# An antibody Fv against a PemK family regulator

Target, a PemK family transcriptional regulator from Bacillaceae: MIKTVKRGEVYLANMDTDVQGVLIVQNNRGNLFSPTTIVLEIKDTKIDYFSLRTIDKSRLIKRVGQLSTYQMQQVSENMTAVILGVREPALV

Starting Fv: VH: QVQLVQSGPEVKKPGASVKVSCKASGYTFTNYSISWVRQAPGQGLEWLGWISSSSGDTNYAQKFQGRVTMTTDTSTSTASMELRSLRSDDTAVYYCARLTFNSGLDIEHGGSGGMAPWGQGTLVTVSS VL: DIQMTQSPVSLSASVGDRVTITCRASQSIYDGLNWYQQKPGRAPKLLIYYADLLQTGGPSRFSGRGSETEFSLTISSLQPEDFATYYCQQSYSPPLTFGQGTKLEIK

Predicted starting complex, target first:
């Protein structure tokens, strides 16, 4: 049972009808204290910024890696544009 | 059900090209990459490359670089692989298979998952 | 390129036996290792992915273990339908590479 996750980690997760890759985007205080975390789905070779989901940690199967600090800066910028509507989305 | 159906068998002469198609159904095509693997008679499995269904980006095994082209058509949910300058040792069953996960990112514990499902295979025979 | 070495090349066993097949990587692949079953005339079928995860709908008698360079596939109680060739395959880094295969035959 996966109990501790960190922002920037990539997991395989049970998502509805299939197993998918997900990127942890919830802050680490939330990750420490909540039974849930917030993820973006990885579809094909891309992070899908339109697939923001809050999921129970029990859906997480296995940690398969993490993004670098530089990559997570890009993720944060794209989330700001796509999810919060601050500027035009940068699709990666 | 999730399914990959491949085009029929081919007989070719040395120096020709072959194009094998792979039609996907039962899932969102652009959510997964397609991998191509071949198996010569009585031999093991050999990976040729993969193609991202969403971006069209490819990764070819070095052995096939310059001879292989992989494409997708998202409007028909079809992946295709063309192998050029055929030789007799290209005689094999060619499979398409869906990568269950492909991050497309440089991550520390591996960038792809297993392959499921596989197509039924396409026999390509190269003979003079 | 990451070389994958399977052993044994072939194996005979009886129904009900516990069978173990091993796979060794030429460098660390962490747990980026998959196992496939292939019956004659058929496409390979994914059994285990990421070293120890059973593919959805797969029989629970199959299990995988290992990490880094040493991996194994175990069938806890061999059934008649388990006659096949088994391949390991690394998915850590392209080019994706397979072991040579292990043919499992009934004794």
């Amino acid at each position: 049972m996966i109990k501790t996750v960190k922002r920037g980690e990539v997991y395989l997760a049970n998502m509805d009808t299939d197993v998918q890759g997900v990127l942890i985007v919830q802050n680490n205080r939330g990750n420490l204290f909540s039974p849930t975390t917030i993820v973006l789905e990885i579809k094909d070779t891309k992070i899908d910024y339109f697939s923001l989901r809050t999921i129970d940690k029990s859906r997480l199967i296995k940690r398969v890696g993490q993004l670098s600090t530089y990559q997570m800066q890009q993720v944060s910028e794209n989330m700001t544009a796509v999810i919060l509507g601050v500027r035009e989305p940068a699709l990666v | 059900q999730v399914q990959l159906v491949q085009s029929g068998p081919e007989v070719k002469k040395p120096g020709a090209s072959v194009k094998v198609s792979c039609k996907a159904s039962g899932y969102t095509f652009t959510n997964y990459s397609i991998s191509w693997v071949r198996q010569a008679p009585g031999q093991g499995l050999e990976w040729l490359g993969w193609i991202s269904s969403s971006s069209g980006d490819t990764n070819y095994a070095q052995k096939f670089q310059g001879r292989v082209t992989m494409t997708t058509d998202t409007s028909t949910s079809t992946a295709s692989m063309e192998l050029r300058s055929l030789r007799s040792d290209d005689t094999a069953v060619y499979y398409c298979a869906r990568l269950t996960f492909n991050s497309g990112l440089d991550i520390e514990h591996g960038g792809s998952g297993g392959m499921a499902p596989w197509g039924q295979g396409t026999l390509v025979t190269v003979s003079s | 390129d990451i070389q994958m070495t399977q052993s044994p090349v072939s194996l005979s066993a009886s129904v009900g036996d516990r069978v173990t097949i091993t796979c060794r990587a030429s460098q660390s692949i962490y747990d980026g290792l998959n196992w496939y079953q292939q019956k004659p005339g058929r496409a390979p079928k994914l059994l285990i992915y990421y070293a120890d995860l059973l593919q959805t709908g797969g029989p629970s008698r199959f299990s995988g273990r290992g990490s880094e360079t040493e991996f194994s596939l175990t069938i806890s109680s061999l059934q008649p339908e388990d006659f096949a060739t088994y391949y390991c395959q690394q998915s850590y880094s392209p080019p994706l590479t397979f072991g040579q295969g292990t043919k499992l035959e009934i004794k």

The site combines target strand residues, including Leu12, Val19 to Gly21, Ile42 and Ile61 to Gln66, with loop residues such as Asp18 and Lys43 to Ile47. Antibody residues are marked HC (heavy chain) or LC (light chain), and unmarked residues belong to the target. Numbering runs sequentially along each chain.

All structures and outcomes here come from computer modelling, with no experimental confirmation. Each variant is made from, and compared with, the current lead, initially the starting Fv.

## The Asp44 loop and the Lys62 strand

HC S53E + HC E108D + LC Y50S + LC D52Y is expected to reduce affinity sharply. The model cannot place this variant reliably, so its contacts are unknown. In the lead, the backbone of HC Ser53 in CDR-H2 hydrogen-bonds to Asp44, HC Glu108 pairs with Arg63, LC Tyr50 covers Leu12, Lys62 and Val64, and LC Asp52 pairs with Lys62. Putting an acid beside Asp44 while removing a partner of Lys62 is plausibly costly.

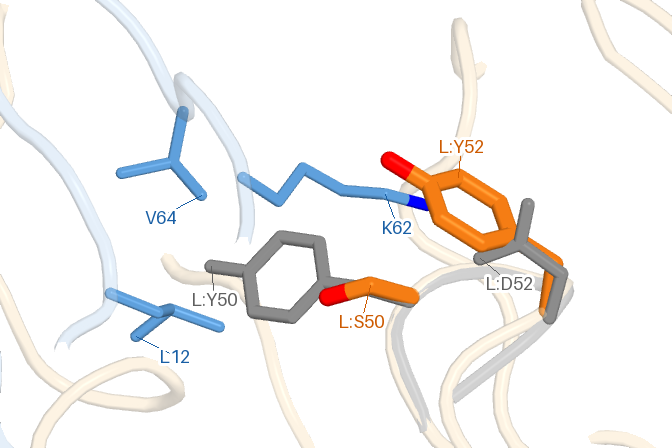
LC Y50S and LC D52Y, laid onto the earlier pose near Leu12, Lys62 and Val64, with old side chains gray, new ones orange and target residues blue. Dashes in these pictures mark polar contacts in a single prediction; the text counts only contacts that most of the models share.

With HC Y32R + HC F101I, computed binding goes down. In CDR-H1, HC Arg32 replaces tyrosine's hydrogen bond to Asp18 with a salt bridge and also bonds to Gln20 and the Val19 backbone. In CDR-H3, HC Phe101 spans Leu12, Gly21, Ile42 and Val64, whereas isoleucine reaches only Leu12. Losing that broad nonpolar contact may outweigh the polar gains.

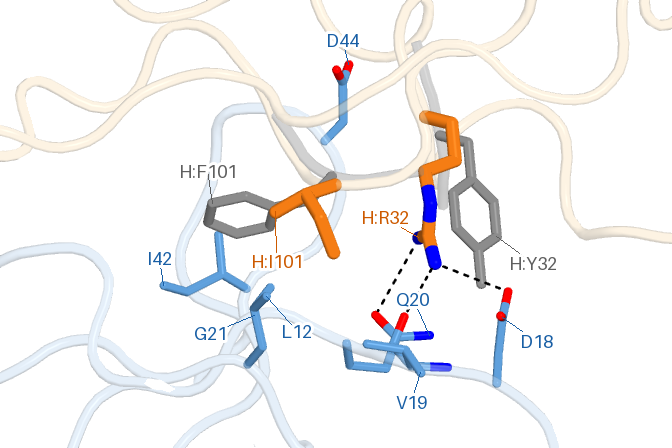
HC F101I and HC Y32R with Leu12, Asp18 to Gly21 and Ile42.

HC G104P + LC Y49I + LC D52E + LC L53Y comes out far behind in the prediction. HC Pro104 rests against Ile42, Thr45 and Lys46, where glycine only grazed Thr45, but the pose shifts. LC Ile49 nearly loses Leu12, LC Glu52 fails to keep the Lys62 salt bridge, and LC Tyr53 gives up Ile61. Hydrogen bonds from HC Tyr32 to Asp18 and from the LC Tyr50 backbone to Lys62 also disappear, so the damage is widespread.

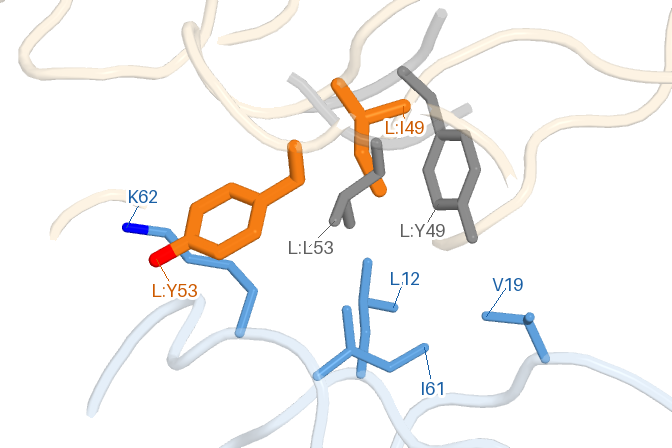
LC L53Y and LC Y49I near Leu12, Ile61 and Lys62.

For HC G104F + LC Y50W, predicted binding falls. HC Phe104 finds no lasting partner, and LC Trp50 merely repeats the tyrosine's contacts while neighboring LC Leu53 loses Lys62. The extra bulk seems to buy nothing.

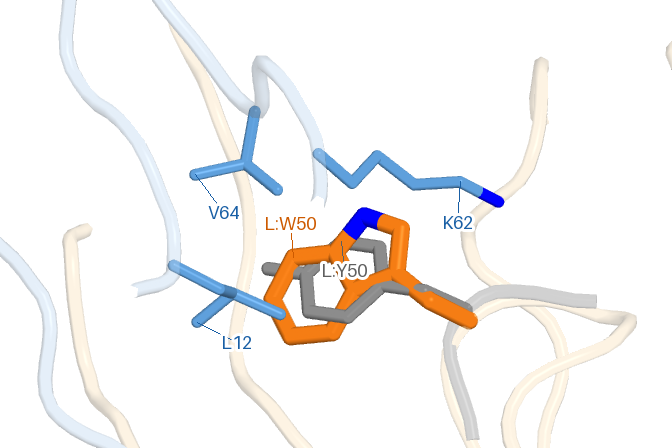
LC Y50W against Leu12, Lys62 and Val64.

HC S53K + LC L53D lowers computed binding steeply and leaves no trustworthy pose. Lysine might seem a match for Asp44, but HC Ser53 binds it through the backbone, in a turn that may have little room. Aspartate also replaces the greasy surface that LC Leu53 lays against Ile61 and Lys62. Either change could be responsible.

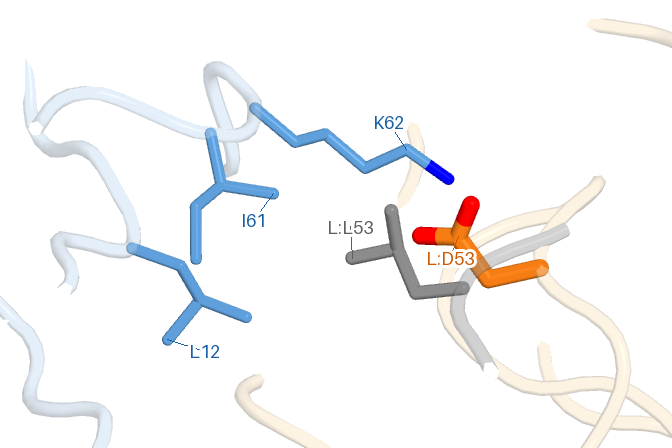
LC L53D near Leu12, Ile61 and Lys62.

HC N31Y + HC N102R is expected to reduce affinity greatly. Both positions keep their contacts, while HC Tyr31 adds a hydrogen bond to Lys43 and HC Arg102 adds a backbone bond to Thr45. The contacts do not explain this loss.

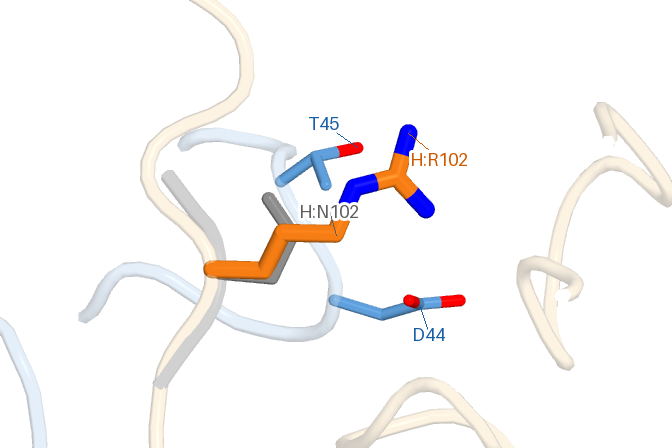
HC N102R beside Asp44 and Thr45.

HC S55W + HC F101R + LC D31E + LC L53M falls far behind in the prediction, without a dependable binding geometry. HC Ser55 only skimmed Lys46, while LC Asp31 and LC Leu53 both engaged Lys62. Arginine in the nonpolar site of HC Phe101 is a likely problem, since burying a charge is expensive, but its effect is not isolated.

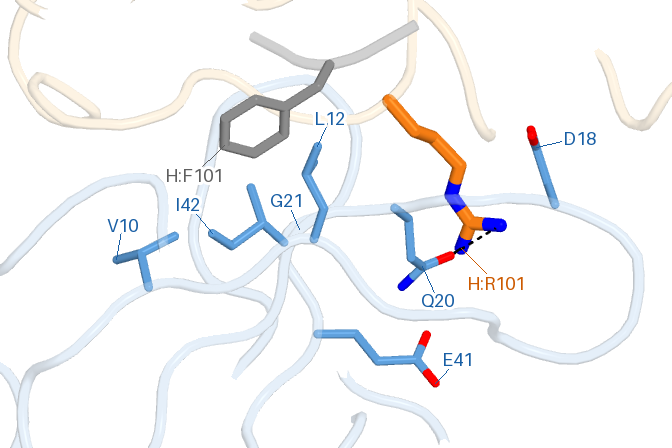
HC F101R among Val10, Leu12, Gly21 and Ile42.

## Asp18, Gln20 and the Lys43 to Lys46 loop

HC Y32R + LC Y49A is expected to enhance affinity. HC Arg32 again engages Asp18, Gln20 and the Val19 backbone, and HC Arg98 now forms its own salt bridge with Asp18. In the framework, LC Ala49 gives up tyrosine's contact with Leu12, which appears dispensable. This variant becomes the current lead, and it points to HC F101I as the likelier culprit in the earlier pairing with HC Y32R.

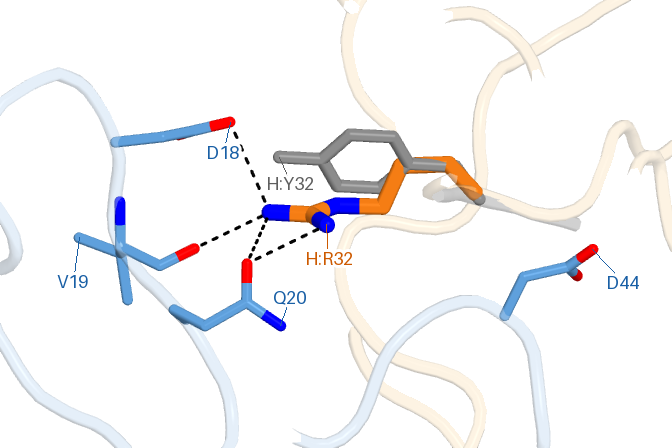
HC Y32R with Asp18, Val19 and Gln20.

Computed binding drops sharply with HC S33A + HC R98H. HC Ala33 keeps the backbone bond to Asp44 but lacks serine's hydroxyl bond. HC His98, shorter and mostly uncharged, loses Asp18, and HC Arg32 lets go of Gln20. Weakening the hold on both target aspartates probably outweighs a new contact between HC Leu105 and Leu67.

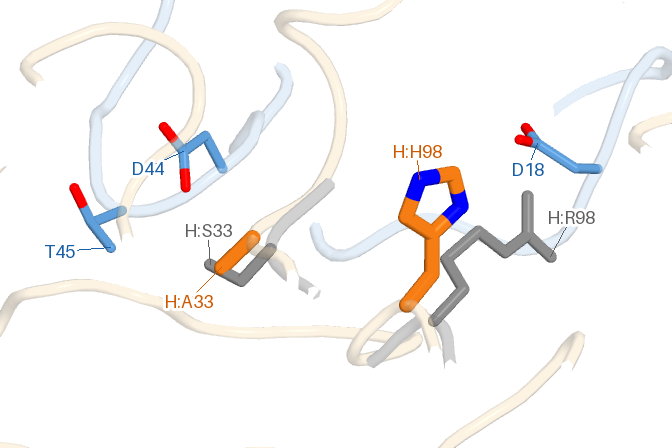
HC S33A and HC R98H near Asp18, Asp44 and Thr45.

HC R32K + HC S55D comes out ahead in the prediction. HC Lys32 keeps the bonds to Val19 and Gln20 but drops the Asp18 salt bridge. HC Asp55 lies against Lys46 and forms a salt bridge where serine made only a glancing contact. That pairing may compensate for bringing a negative charge near Asp44. Both changes carry forward.

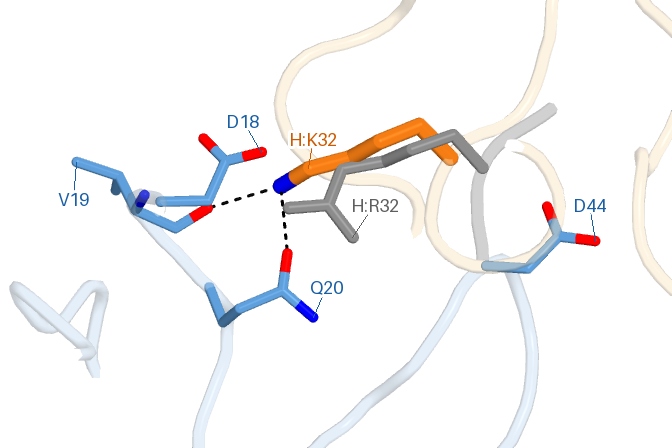
HC R32K with Asp18, Val19 and Gln20.

With HC N31D + HC S103P + HC D106N + LC L96Y, computed binding goes up. HC Asp31 retains its Lys43 and Asp44 contacts and gains a hydrogen bond to Gln20. HC Asn106 makes a backbone bond to Gln71, which aspartate only brushed. HC Pro103 stays peripheral, though it may stiffen CDR-H3, and position LC 96 remains without a steady contact.

Elsewhere, HC Phe101 reaches Val10 and HC Glu108 engages Gln66 and Ser68, while HC Ile107 loses Val10 and LC Tyr50 loses its backbone bond to Lys62. No single change can take the credit, and all four enter the current lead.

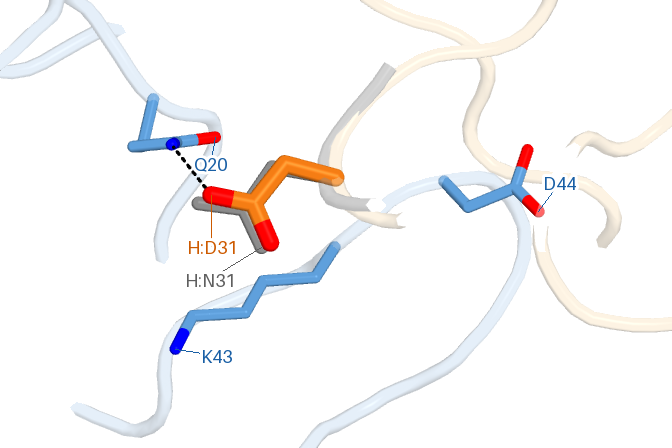
HC N31D with Gln20, Lys43 and Asp44.

## The Leu12 patch and the rim at Lys43

HC T30V + HC F101Q brings a large fall in predicted binding. HC Val30, like threonine, hardly reaches Asp44. HC Gln101 keeps Leu12 and bonds to the Gly21 backbone but loses the packing against Val10, Gly21, Ile42 and Val64. HC Asp31 also loses Gln20. As with isoleucine and arginine, the result suggests that this patch prefers a broad nonpolar ring.

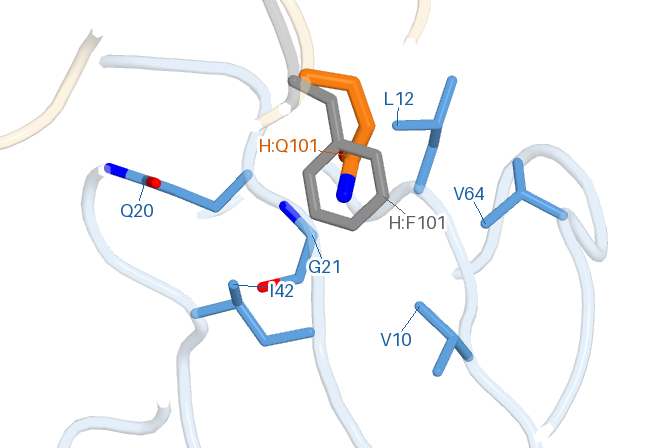
HC F101Q among Val10, Leu12, Gly21, Ile42 and Val64.

HC Y27F + HC D31M + HC G111N + LC L53H finishes far behind in the prediction. Position HC 27 stays marginal to Asp18. HC Met31 touches Gln20 without hydrogen-bonding, and HC Lys32 loses its bond there too. HC Asn111 and LC His53 gain bonds to the Val64 and Ile61 backbones, respectively. These apparently cannot offset the losses, which include LC Leu53's packing against Ile61, HC Trp50's contact with Thr45 and LC Asp52's salt bridge to Lys62.

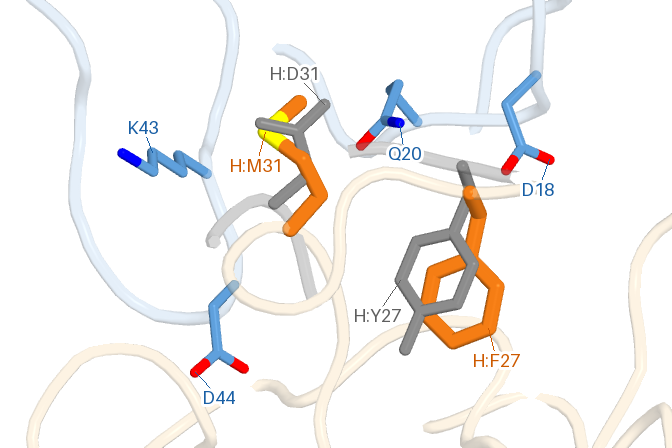
HC D31M and HC Y27F near Asp18, Gln20, Lys43 and Asp44.

HC D31M + HC L105Q + HC G110Q + LC Y50S is expected to reduce affinity severely. HC Met31 again lacks the Gln20 bond, and HC Gln110 remains as peripheral as glycine. HC Gln105 abandons leucine's contacts with Ile47 and Leu67. LC Ser50 gains a backbone bond to Lys62 but uncovers Leu12 and Val64, while HC Glu108 loses Ser68 and a bond to Gln66. Lost nonpolar coverage probably contributes.

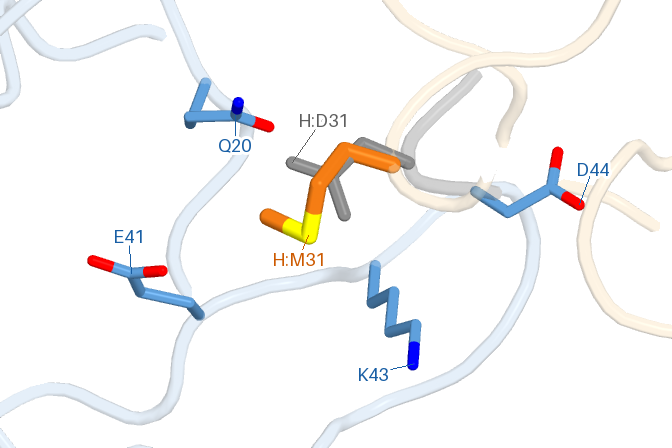
HC D31M with Gln20, Lys43 and Asp44.

Computed binding goes down with HC D31E + HC N102K. HC Glu31 keeps aspartate's contacts and adds a salt bridge to Lys43, and HC Lys102 still lies against Thr45. However, HC Trp50 loses Thr45 and HC Asp55 no longer packs against Lys46. The longer side chains may disturb the fit around this loop.

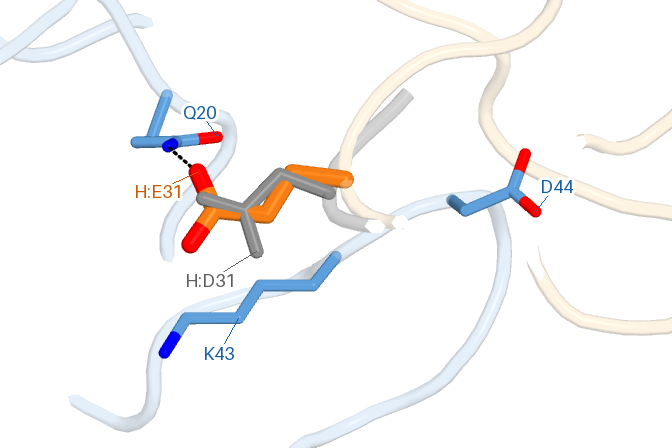
HC D31E with Gln20, Lys43 and Asp44.

HC D31K + HC G104R + HC H109D + LC Q55H comes out behind in the prediction. HC Arg104 and HC Asp109 turn faint contacts into hydrogen bonds with Thr45 and Gln66, respectively, and position LC 55 still has no stable partner. HC Lys31 puts a positive charge beside Lys43, and both it and HC Lys32 lose their bonds to Gln20, which may cost more than the gains.

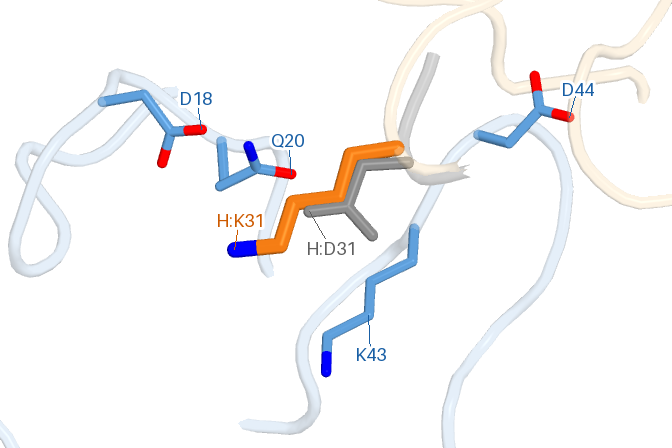
HC D31K near Gln20, Lys43 and Asp44.

## The complex as a whole

The best design carries HC N31D + HC Y32K + HC S55D + HC S103P + HC D106N + LC Y49A + LC L96Y. It comes out far ahead of the starting Fv in the prediction, with a confidently modelled interface.

Final Fv: VH: QVQLVQSGPEVKKPGASVKVSCKASGYTFTDKSISWVRQAPGQGLEWLGWISSSDGDTNYAQKFQGRVTMTTDTSTSTASMELRSLRSDDTAVYYCARLTFNPGLNIEHGGSGGMAPWGQGTLVTVSS VL: DIQMTQSPVSLSASVGDRVTITCRASQSIYDGLNWYQQKPGRAPKLLIAYADLLQTGGPSRFSGRGSETEFSLTISSLQPEDFATYYCQQSYSPPYTFGQGTKLEIK

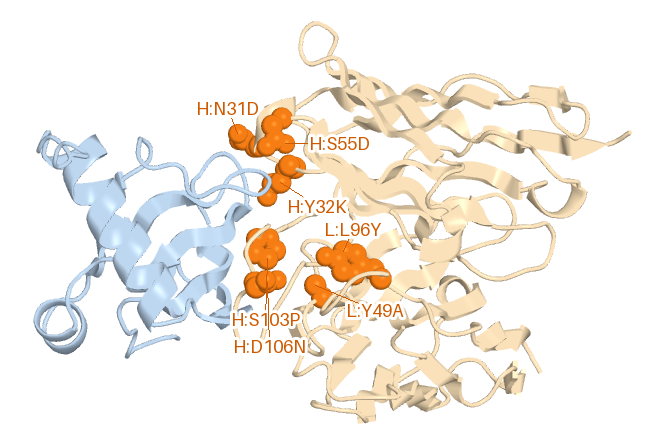
The final complex, with the target pale blue, the antibody pale orange and side chains that differ from the start as orange spheres.

## What this target wants

The predictions favor phenylalanine at HC 101 over the patch formed by Val10, Leu12, Gly21, Ile42 and Val64. Nonpolar coverage extends through HC Leu105 on Ile47 and Leu67, LC Tyr50 on Leu12 and Val64, and LC Leu53 on Ile61.

Around this core, they favor small hydrogen-bonding residues for Asp44, namely HC Ser33 and HC Ser52 to Ser54. HC Asp31 and HC Lys32 hold Gln20, and HC Asn106 and HC Glu108 reach Gln71 and Gln66. Opposite charges suit the rim: HC Arg98 for Asp18, HC Asp55 for Lys46, and LC Asp31 and LC Asp52 for Lys62.

The modelled results argue against smaller or polar replacements for HC Phe101, charged residues at HC 53, and larger side chains at HC 31, 102 or 104. Because changes always come in combination, these preferences are inferences. An added hydrogen bond or salt bridge is no guarantee of better predicted binding, especially when existing packing is lost.